# Mutating a nanobody against a Vibrio anguillarum LysR regulator

The target is a LysR family transcriptional regulator from Vibrio anguillarum, possibly just one domain of it.

Target sequence: MNLRSIDLNLLTILEKLLIHKHISQAAQVLNMSQPAVSRALMRLREQFGDPLLVKVKNEYRLTVKGERLYSELEISLNTIRHMLVDDEFDPQQYSGVFTIGAWDFEMMM

Starting nanobody, numbered sequentially along the chain: EVQLVESGGGLVQAGGSLRLSCAASGFTLSNFFVTWYRQAPGKEREWVAAISVNDVKYYADSVKGRFTISRDNSKNTVYLQMNSLKPEDTAVYYCNVEGVDGSGGYDDYWGQGTQVTVSS

Backbone model:
């Protein structure tokens, strides 16, 4: 698997699926329908060769591969988010309080 | 009405084979991601094998090379061929479907399960 063969928009959906471990909760956060998230999950399973999310007793859990992907994906997406914050810098907002960094970005809002 | 029925379980000696069936009625099984799970006494339910709508097949490491999942769309059925069975394969086996028309996510359709017992 290489980067060109992966639909990068699906990675943001994957992140929310791995955080919330529920299609319905991921759909709420993503402002997507449950069928759309379910279809995205099926495509992600094909791209990574693993079910990623499975049911254990009365709760959903990550597979072993899902756990590994979550730890790596969190780092990678945060790096990409940092790149996007730098590209969207607005000098007009600079005259006020200015906070730099991905974690401080939420506080600007 | 929508149903999934697992069958084909039984008692088998170690090294033997069984073929499980997951037959669907009330919907077209080929439109869904189908996963076989198993649960041994005192253990958590774990996934075993899965087949996508595009016939892409997935296997847990513990069964890879021994189990084969397949689909027969003419019979609306998914199969799990289990070869070289071991005592640790003893469990109740379940199939589950996920799809775009599911009303509660990916655990909407479960059967009652079929018991597989592997004696040493």
């Amino acid at each position: 698997m290489n980067l060109r063969s992966i639909d990068l928009n699906l990675l943001t959906i994957l992140e929310k699926l791995l955080i919330h471990k529920h299609i319905s909760q991921a759909a709420q956060v993503l402002n997507m329908s449950q069928p759309a998230v379910s279809r995205a999950l099926m495509r992600l399973r094909e791209q990574f060769g693993d079910p990623l999310l499975v049911k254990v007793k009365n709760e959903y859990r990550l597979t072993v591969k899902g756990e590994r992907l979550y730890s790596e994906l969190e780092i990678s997406l945060n790096t990409i988010r940092h790149m996007l914050v730098d590209d969207e810098f607005d000098p007009q907002q600079y005259s006020g309080v200015f906070t730099i960094g991905a974690w401080d970005f939420e506080m600007m809002m | 009405e929508v149903q999934l029925v697992e069958s084909g379980g039984g008692l088998v000696q170690a090294g033997g084979s069984l073929r499980l069936s997951c037959a669907a009625s009330g919907f077209t099984l080929s439109n869904f991601f189908v996963t076989w799970y198993r649960q041994a006494p005192g253990k958590e339910r774990e996934w075993v094998a899965a087949i996508s709508v595009n016939d892409v097949k997935y296997y847990a490491d513990s069964v890879k090379g021994r189990f084969t999942i397949s689909r027969d769309n003419s019979k609306n059925t998914v199969y799990l061929q289990m070869n070289s069975l071991k005592p640790e394969d003893t469990a109740v086996y379940y199939c589950n479907v996920e799809g775009v028309d599911g009303s509660g996510g990916y655990d909407d359709y479960w059967g009652q399960g079929t018991q597989v017992t592997v004696s040493s």

Every structure and binding outcome here is computed, not measured.

## Phe33 to Leu

When phenylalanine 33 to leucine is introduced into the starting nanobody, predicted binding is greatly weakened. In the parent sequence, this CDR1 ring rests against the target's Met42 and Arg45, and the mutant cannot be placed reliably. Leucine is also hydrophobic, so the broad, flat ring is probably what suits these long helix side chains.

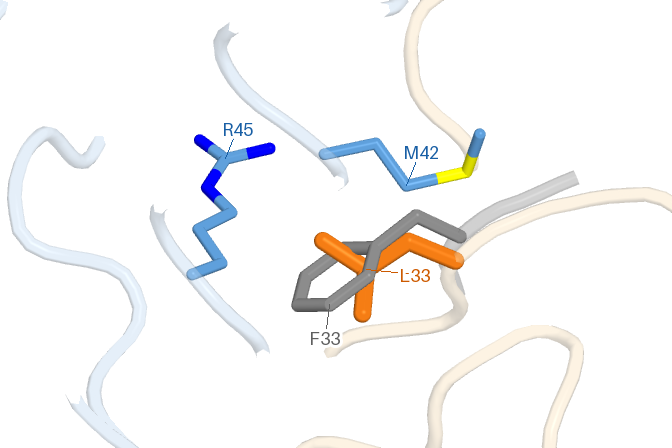
Phe33 to Leu near target Met42 and Arg45, with the old side chain gray, the new one orange and target residues blue. Dashes in these pictures mark polar contacts in a single prediction; only those that persist from model to model count as bonds in the text.

## Phe33 to Ile, Gly104 to Ile, Tyr106 to Ser

With phenylalanine 33 to isoleucine, glycine 104 to isoleucine and tyrosine 106 to serine, the predicted interface is far worse than the parent's. No dependable binding position emerges. Gly104 has no regular partner, but the mutant loses both the Phe33 ring and the CDR3 ring lying against target Ile23. Either loss could matter.

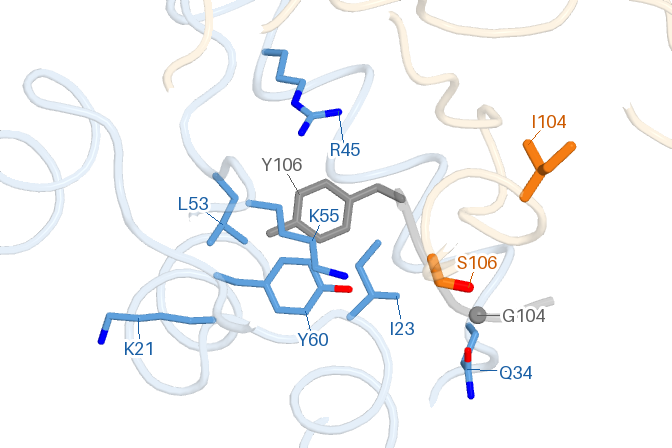
Tyr106 to Ser and Gly104 to Ile, overlaid on the parent's pose, with target residues including Ile23, Gln34 and Tyr60.

## Asn54 to Phe, Glu98 to Tyr, Tyr106 to Thr

In models of the complex, the mutant combining asparagine 54 to phenylalanine, glutamate 98 to tyrosine and tyrosine 106 to threonine binds far less favorably. In the parent, Asn54 hydrogen-bonds to target Glu46, Glu98 forms a salt bridge with target Arg45, and Tyr106 contacts target Ile23. All three change together and the placement becomes uncertain, so blame cannot be divided.

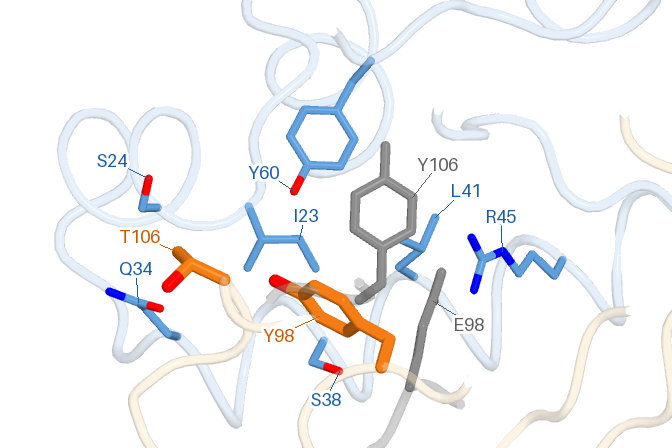
Glu98 to Tyr and Tyr106 to Thr, overlaid on the parent's pose, near target Ile23, Arg45 and Tyr60.

## Glu98 to Tyr, Gly104 to Leu

Introducing glutamate 98 to tyrosine and glycine 104 to leucine sharply weakens predicted binding. The mutant finds no convincing orientation. Neutral tyrosine cannot replace the salt bridge to target Arg45, which is a plausible cause, though leucine may also restrict the CDR3 backbone.

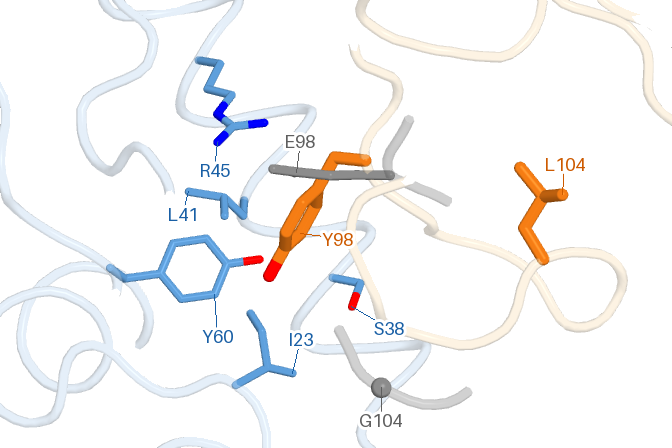
Glu98 to Tyr and Gly104 to Leu, with target residues including Leu41, Arg45 and Tyr60.

## Val56 to Ile

For valine 56 to isoleucine, the predicted interface is better than the parent's. Valine at this CDR2 position makes no consistent contact, while isoleucine reaches target Glu46. Its extra carbon may help by meeting the nonpolar stem of the glutamate. This mutant becomes the parent sequence.

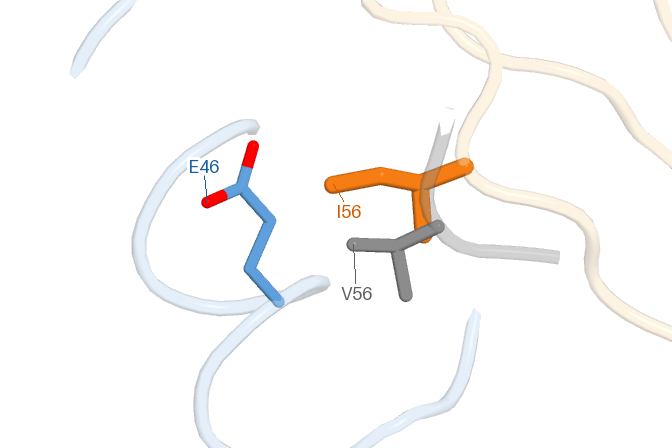
Val56 to Ile beside target Glu46.

## Phe33 to Leu, Tyr58 to Leu, Asp101 to Asn

The mutant with phenylalanine 33 to leucine, tyrosine 58 to leucine and aspartate 101 to asparagine is modelled to bind much less favorably. Its placement is unreliable. The parent's Tyr58 covers target Arg45, Gly49, Asp50 and Pro51, and its Asp101 pairs with target Arg39. Leu33 was already damaging alone, so we learn little about the other two.

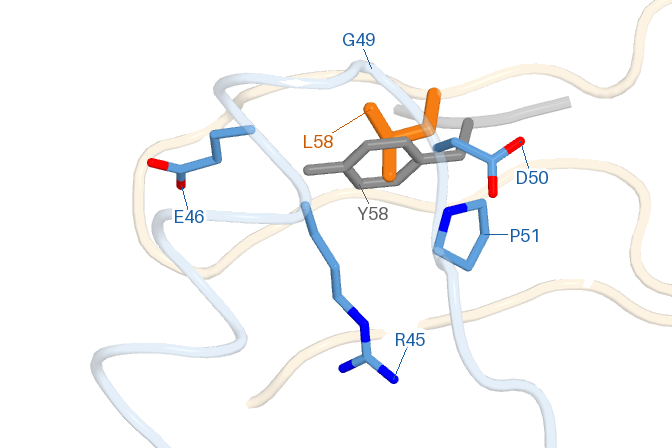
Tyr58 to Leu near target Arg45, Gly49, Asp50 and Pro51.

## Glu98 to Val, Asp101 to Trp

When glutamate 98 to valine and aspartate 101 to tryptophan go in, predicted binding drops steeply. These CDR3 acids form salt bridges with target Arg45 and Arg39, respectively. Hydrophobic replacements offer neither arginine a countercharge, which may be why no clear binding position remains.

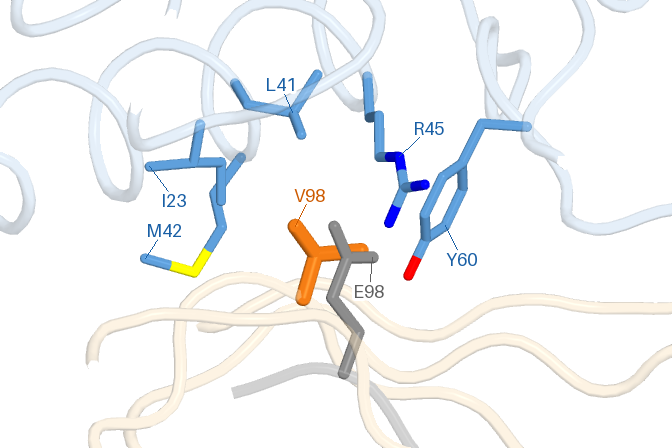
Glu98 to Val, with target residues including Met42, Arg45 and Tyr60.

## Tyr58 to Glu, Val100 to Met, Gly102 to Leu

For tyrosine 58 to glutamate, valine 100 to methionine and glycine 102 to leucine, the predicted interface is far worse. In the parent, Val100 sits against target Met42 and Gly102 grazes target Pro35. The mutant has no trustworthy placement. Swapping the ring at 58 for an acid near target Asp50 looks unfavorable, but the CDR3 changes could contribute too.

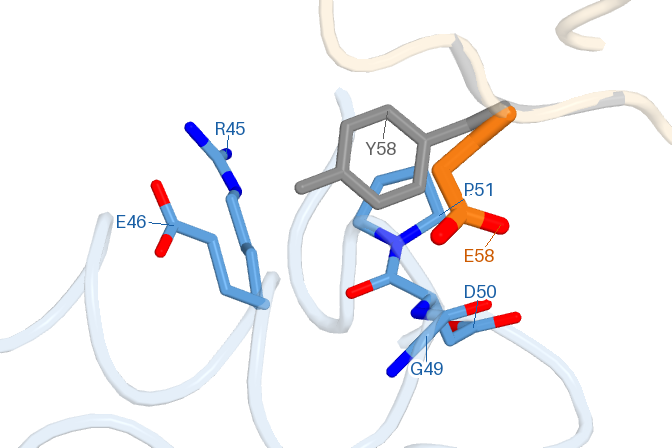
Tyr58 to Glu, overlaid on the parent's pose, near target Arg45, Glu46 and Asp50.

## Tyr58 to Phe, Gly105 to Asp

In the modelled complex, the mutant with tyrosine 58 to phenylalanine and glycine 105 to aspartate binds more favorably. Phe58 keeps the contacts with target Arg45, Gly49, Asp50 and Pro51, so the hydroxyl appears dispensable. Asp105 just brushes target Pro35.

Elsewhere, the nanobody's Ser52 and Asn54 close in on target Glu46, with Ser52 adding a hydrogen bond, while its Gly99 loses a backbone hydrogen bond to target Ser38. Neither mutation can be credited separately, and both enter the parent sequence.

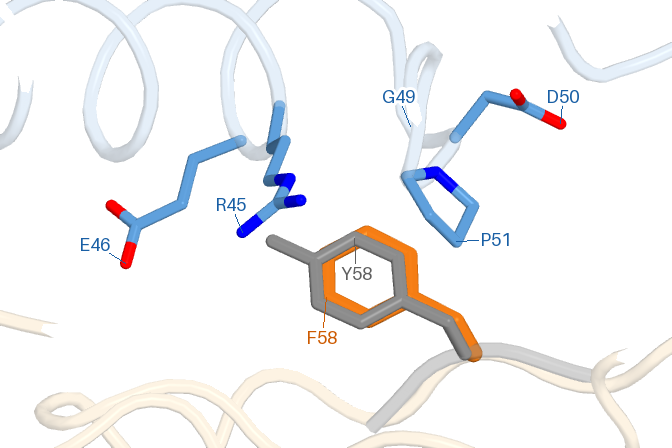
Tyr58 to Phe with target Arg45, Glu46, Gly49, Asp50 and Pro51.

## Glu98 to Trp

Introducing glutamate 98 to tryptophan greatly weakens predicted binding. Besides its salt bridge to target Arg45, the parent's Glu98 now touches target Met42 and hydrogen-bonds to target Tyr60. This single mutation is enough to leave the placement uncertain, probably through lost charge pairing, added bulk or both.

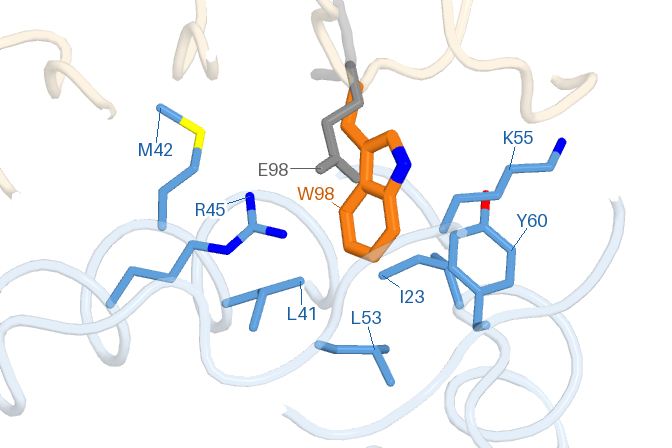
Glu98 to Trp among target residues including Met42, Arg45 and Tyr60.

## Thr28 to Asn

For threonine 28 to asparagine, the predicted interface is about equal to the parent's. Neither side chain at this CDR1 position engages the target consistently, which fits the neutral result. The parent keeps threonine.

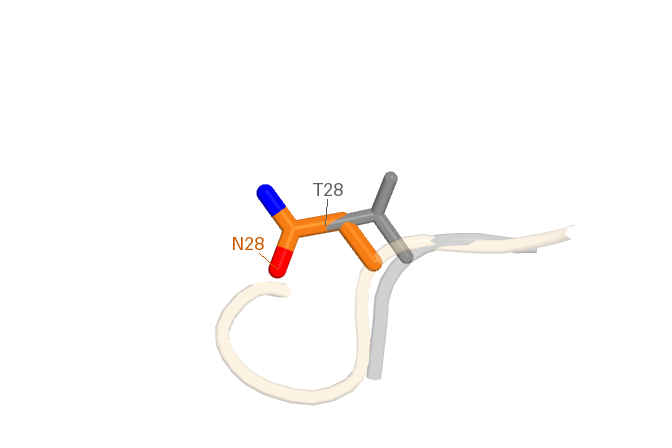
Thr28 to Asn, with no target residue close enough to draw.

## Ser52 to Asn, Glu98 to Ala

The mutant with serine 52 to asparagine and glutamate 98 to alanine is modelled to bind far less favorably. It cannot be positioned with confidence. Alanine is too small to crowd anything, which points to the missing acid as the common problem at 98. However, Asn52 may also disturb the hydrogen bond to target Glu46.

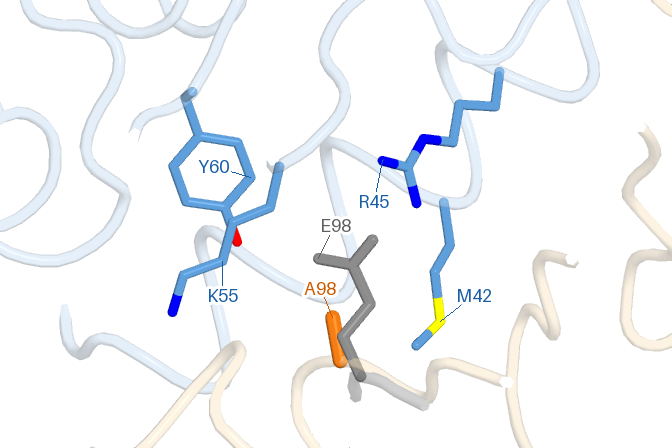
Glu98 to Ala with target Met42, Arg45, Lys55 and Tyr60.

## Val53 to Thr, Lys57 to Thr

When valine 53 to threonine and lysine 57 to threonine are introduced, predicted binding is essentially unchanged. Neither CDR2 position holds a contact before or after. The nanobody's Tyr106 gains a backbone hydrogen bond to target Gln34, while its Glu98 loses the Met42 contact and the Tyr60 hydrogen bond. These shifts may offset each other, and the parent stays.

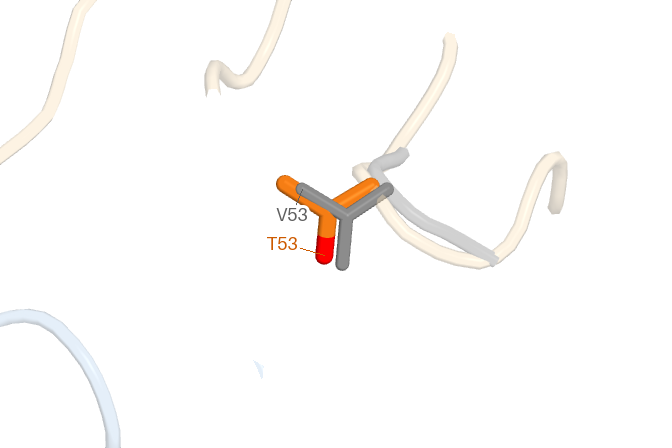
Val53 to Thr, with no target residue within drawing range.

## Leu29 to Ile, Gly102 to Glu, Ser103 to Asp

With leucine 29 to isoleucine, glycine 102 to glutamate and serine 103 to aspartate, the predicted interface roughly matches the parent's. None of these positions has a regular partner, though the nanobody's Val100 gains a contact with target Arg39. Extra acids seem to offer little without a charge to pair with. The mutations are not kept.

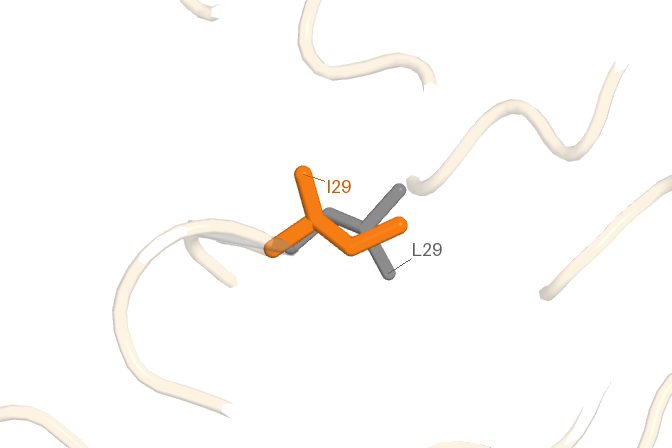
Leu29 to Ile, with no target residue near enough to show.

## Ile56 to Val

In the models, the isoleucine 56 to valine reversion binds about as favorably as the parent. Valine now reaches target Glu46 too, and the nanobody's Phe58 gains a contact with it. The earlier advantage of isoleucine therefore seems to depend on the surrounding sequence. Ile56 stays.

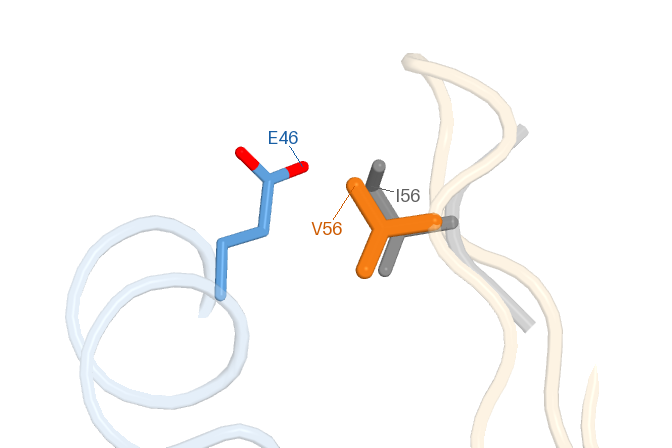
Ile56 to Val beside target Glu46.

## Asn54 to Gln, Asp105 to Asn, Tyr106 to His

Introducing asparagine 54 to glutamine, aspartate 105 to asparagine and tyrosine 106 to histidine improves predicted binding. Gln54 still lies against target Glu46 but loses the hydrogen bond, and Phe58 gains a contact there. Position 105 trades a glancing contact with target Pro35 for one with Gln34.

His106 retains the tyrosine's contacts with target Ile23 and Ser38 and its hydrogen bond to Tyr60. It adds a hydrogen bond to Ser38 and a backbone one to Gln34. A smaller, polar ring plausibly suits this site, but it is not tested alone. All three mutations are kept.

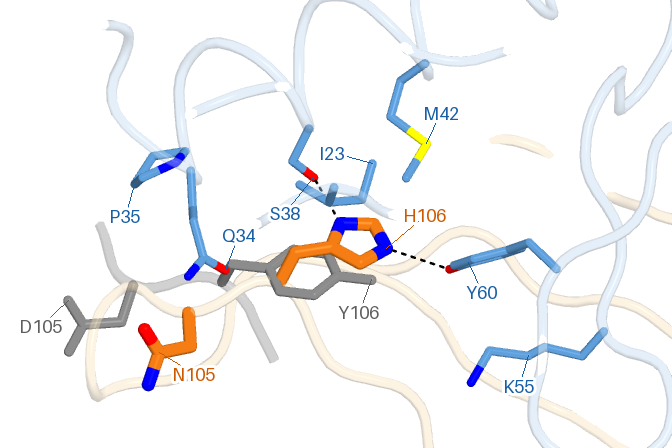
Tyr106 to His and Asp105 to Asn, with target residues including Ile23, Gln34, Ser38 and Tyr60.

## What this target wants from a binder

The best design carries Gln54, Ile56, Phe58, Asn105 and His106. It is predicted to bind far better than the starting nanobody, with moderate confidence in the modelled interface.

Final sequence: EVQLVESGGGLVQAGGSLRLSCAASGFTLSNFFVTWYRQAPGKEREWVAAISVQDIKFYADSVKGRFTISRDNSKNTVYLQMNSLKPEDTAVYYCNVEGVDGSGNHDDYWGQGTQVTVSS

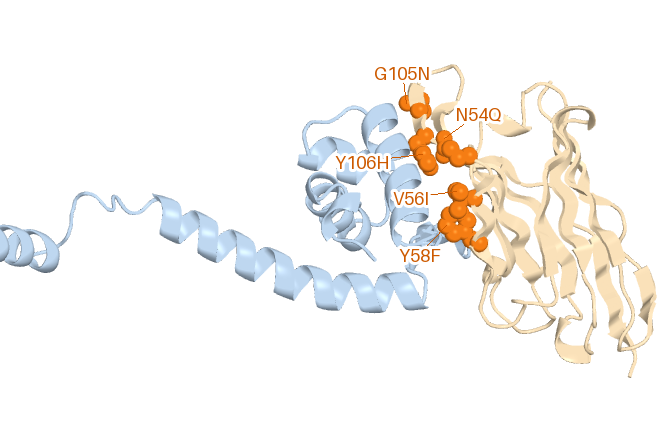
The final complex, with the target pale blue, the nanobody pale orange and side chains that differ from the start as orange spheres.

Above all, the predictions favor surrounding target Arg45 with an acid at binder position 98 and aromatic rings at 33 and 58. Glu98 also hydrogen-bonds to target Tyr60, Phe33 covers target Met42 and Pro51, and Phe58 extends over the target's Gly49 and Asp50 loop. Single mutations support the roles of 33 and 98, while the case for 58 rests on combinations.

Around target Glu46, the models favor a small hydrogen-bond donor at 52, an amide at 54 and either isoleucine or valine at 56. At 106, they favor a ring that can both contact target Ile23 and make hydrogen bonds.

The framework contributes too, though it is never mutated here. Tyr37, Trp47 and Trp110 meet the target strand at Val54 and Lys55, and Glu44 pairs with target Arg61. In CDR3, Asp108 pairs with target Lys55.

The predictions argue against an aliphatic residue at 33 or losing the acid at 98 and, less cleanly, against removing the rings at 58 and 106. The substitutions that leave predicted binding level at noncontacting positions 28, 29, 53, 57, 102 and 103 suggest tolerance there, but little to gain.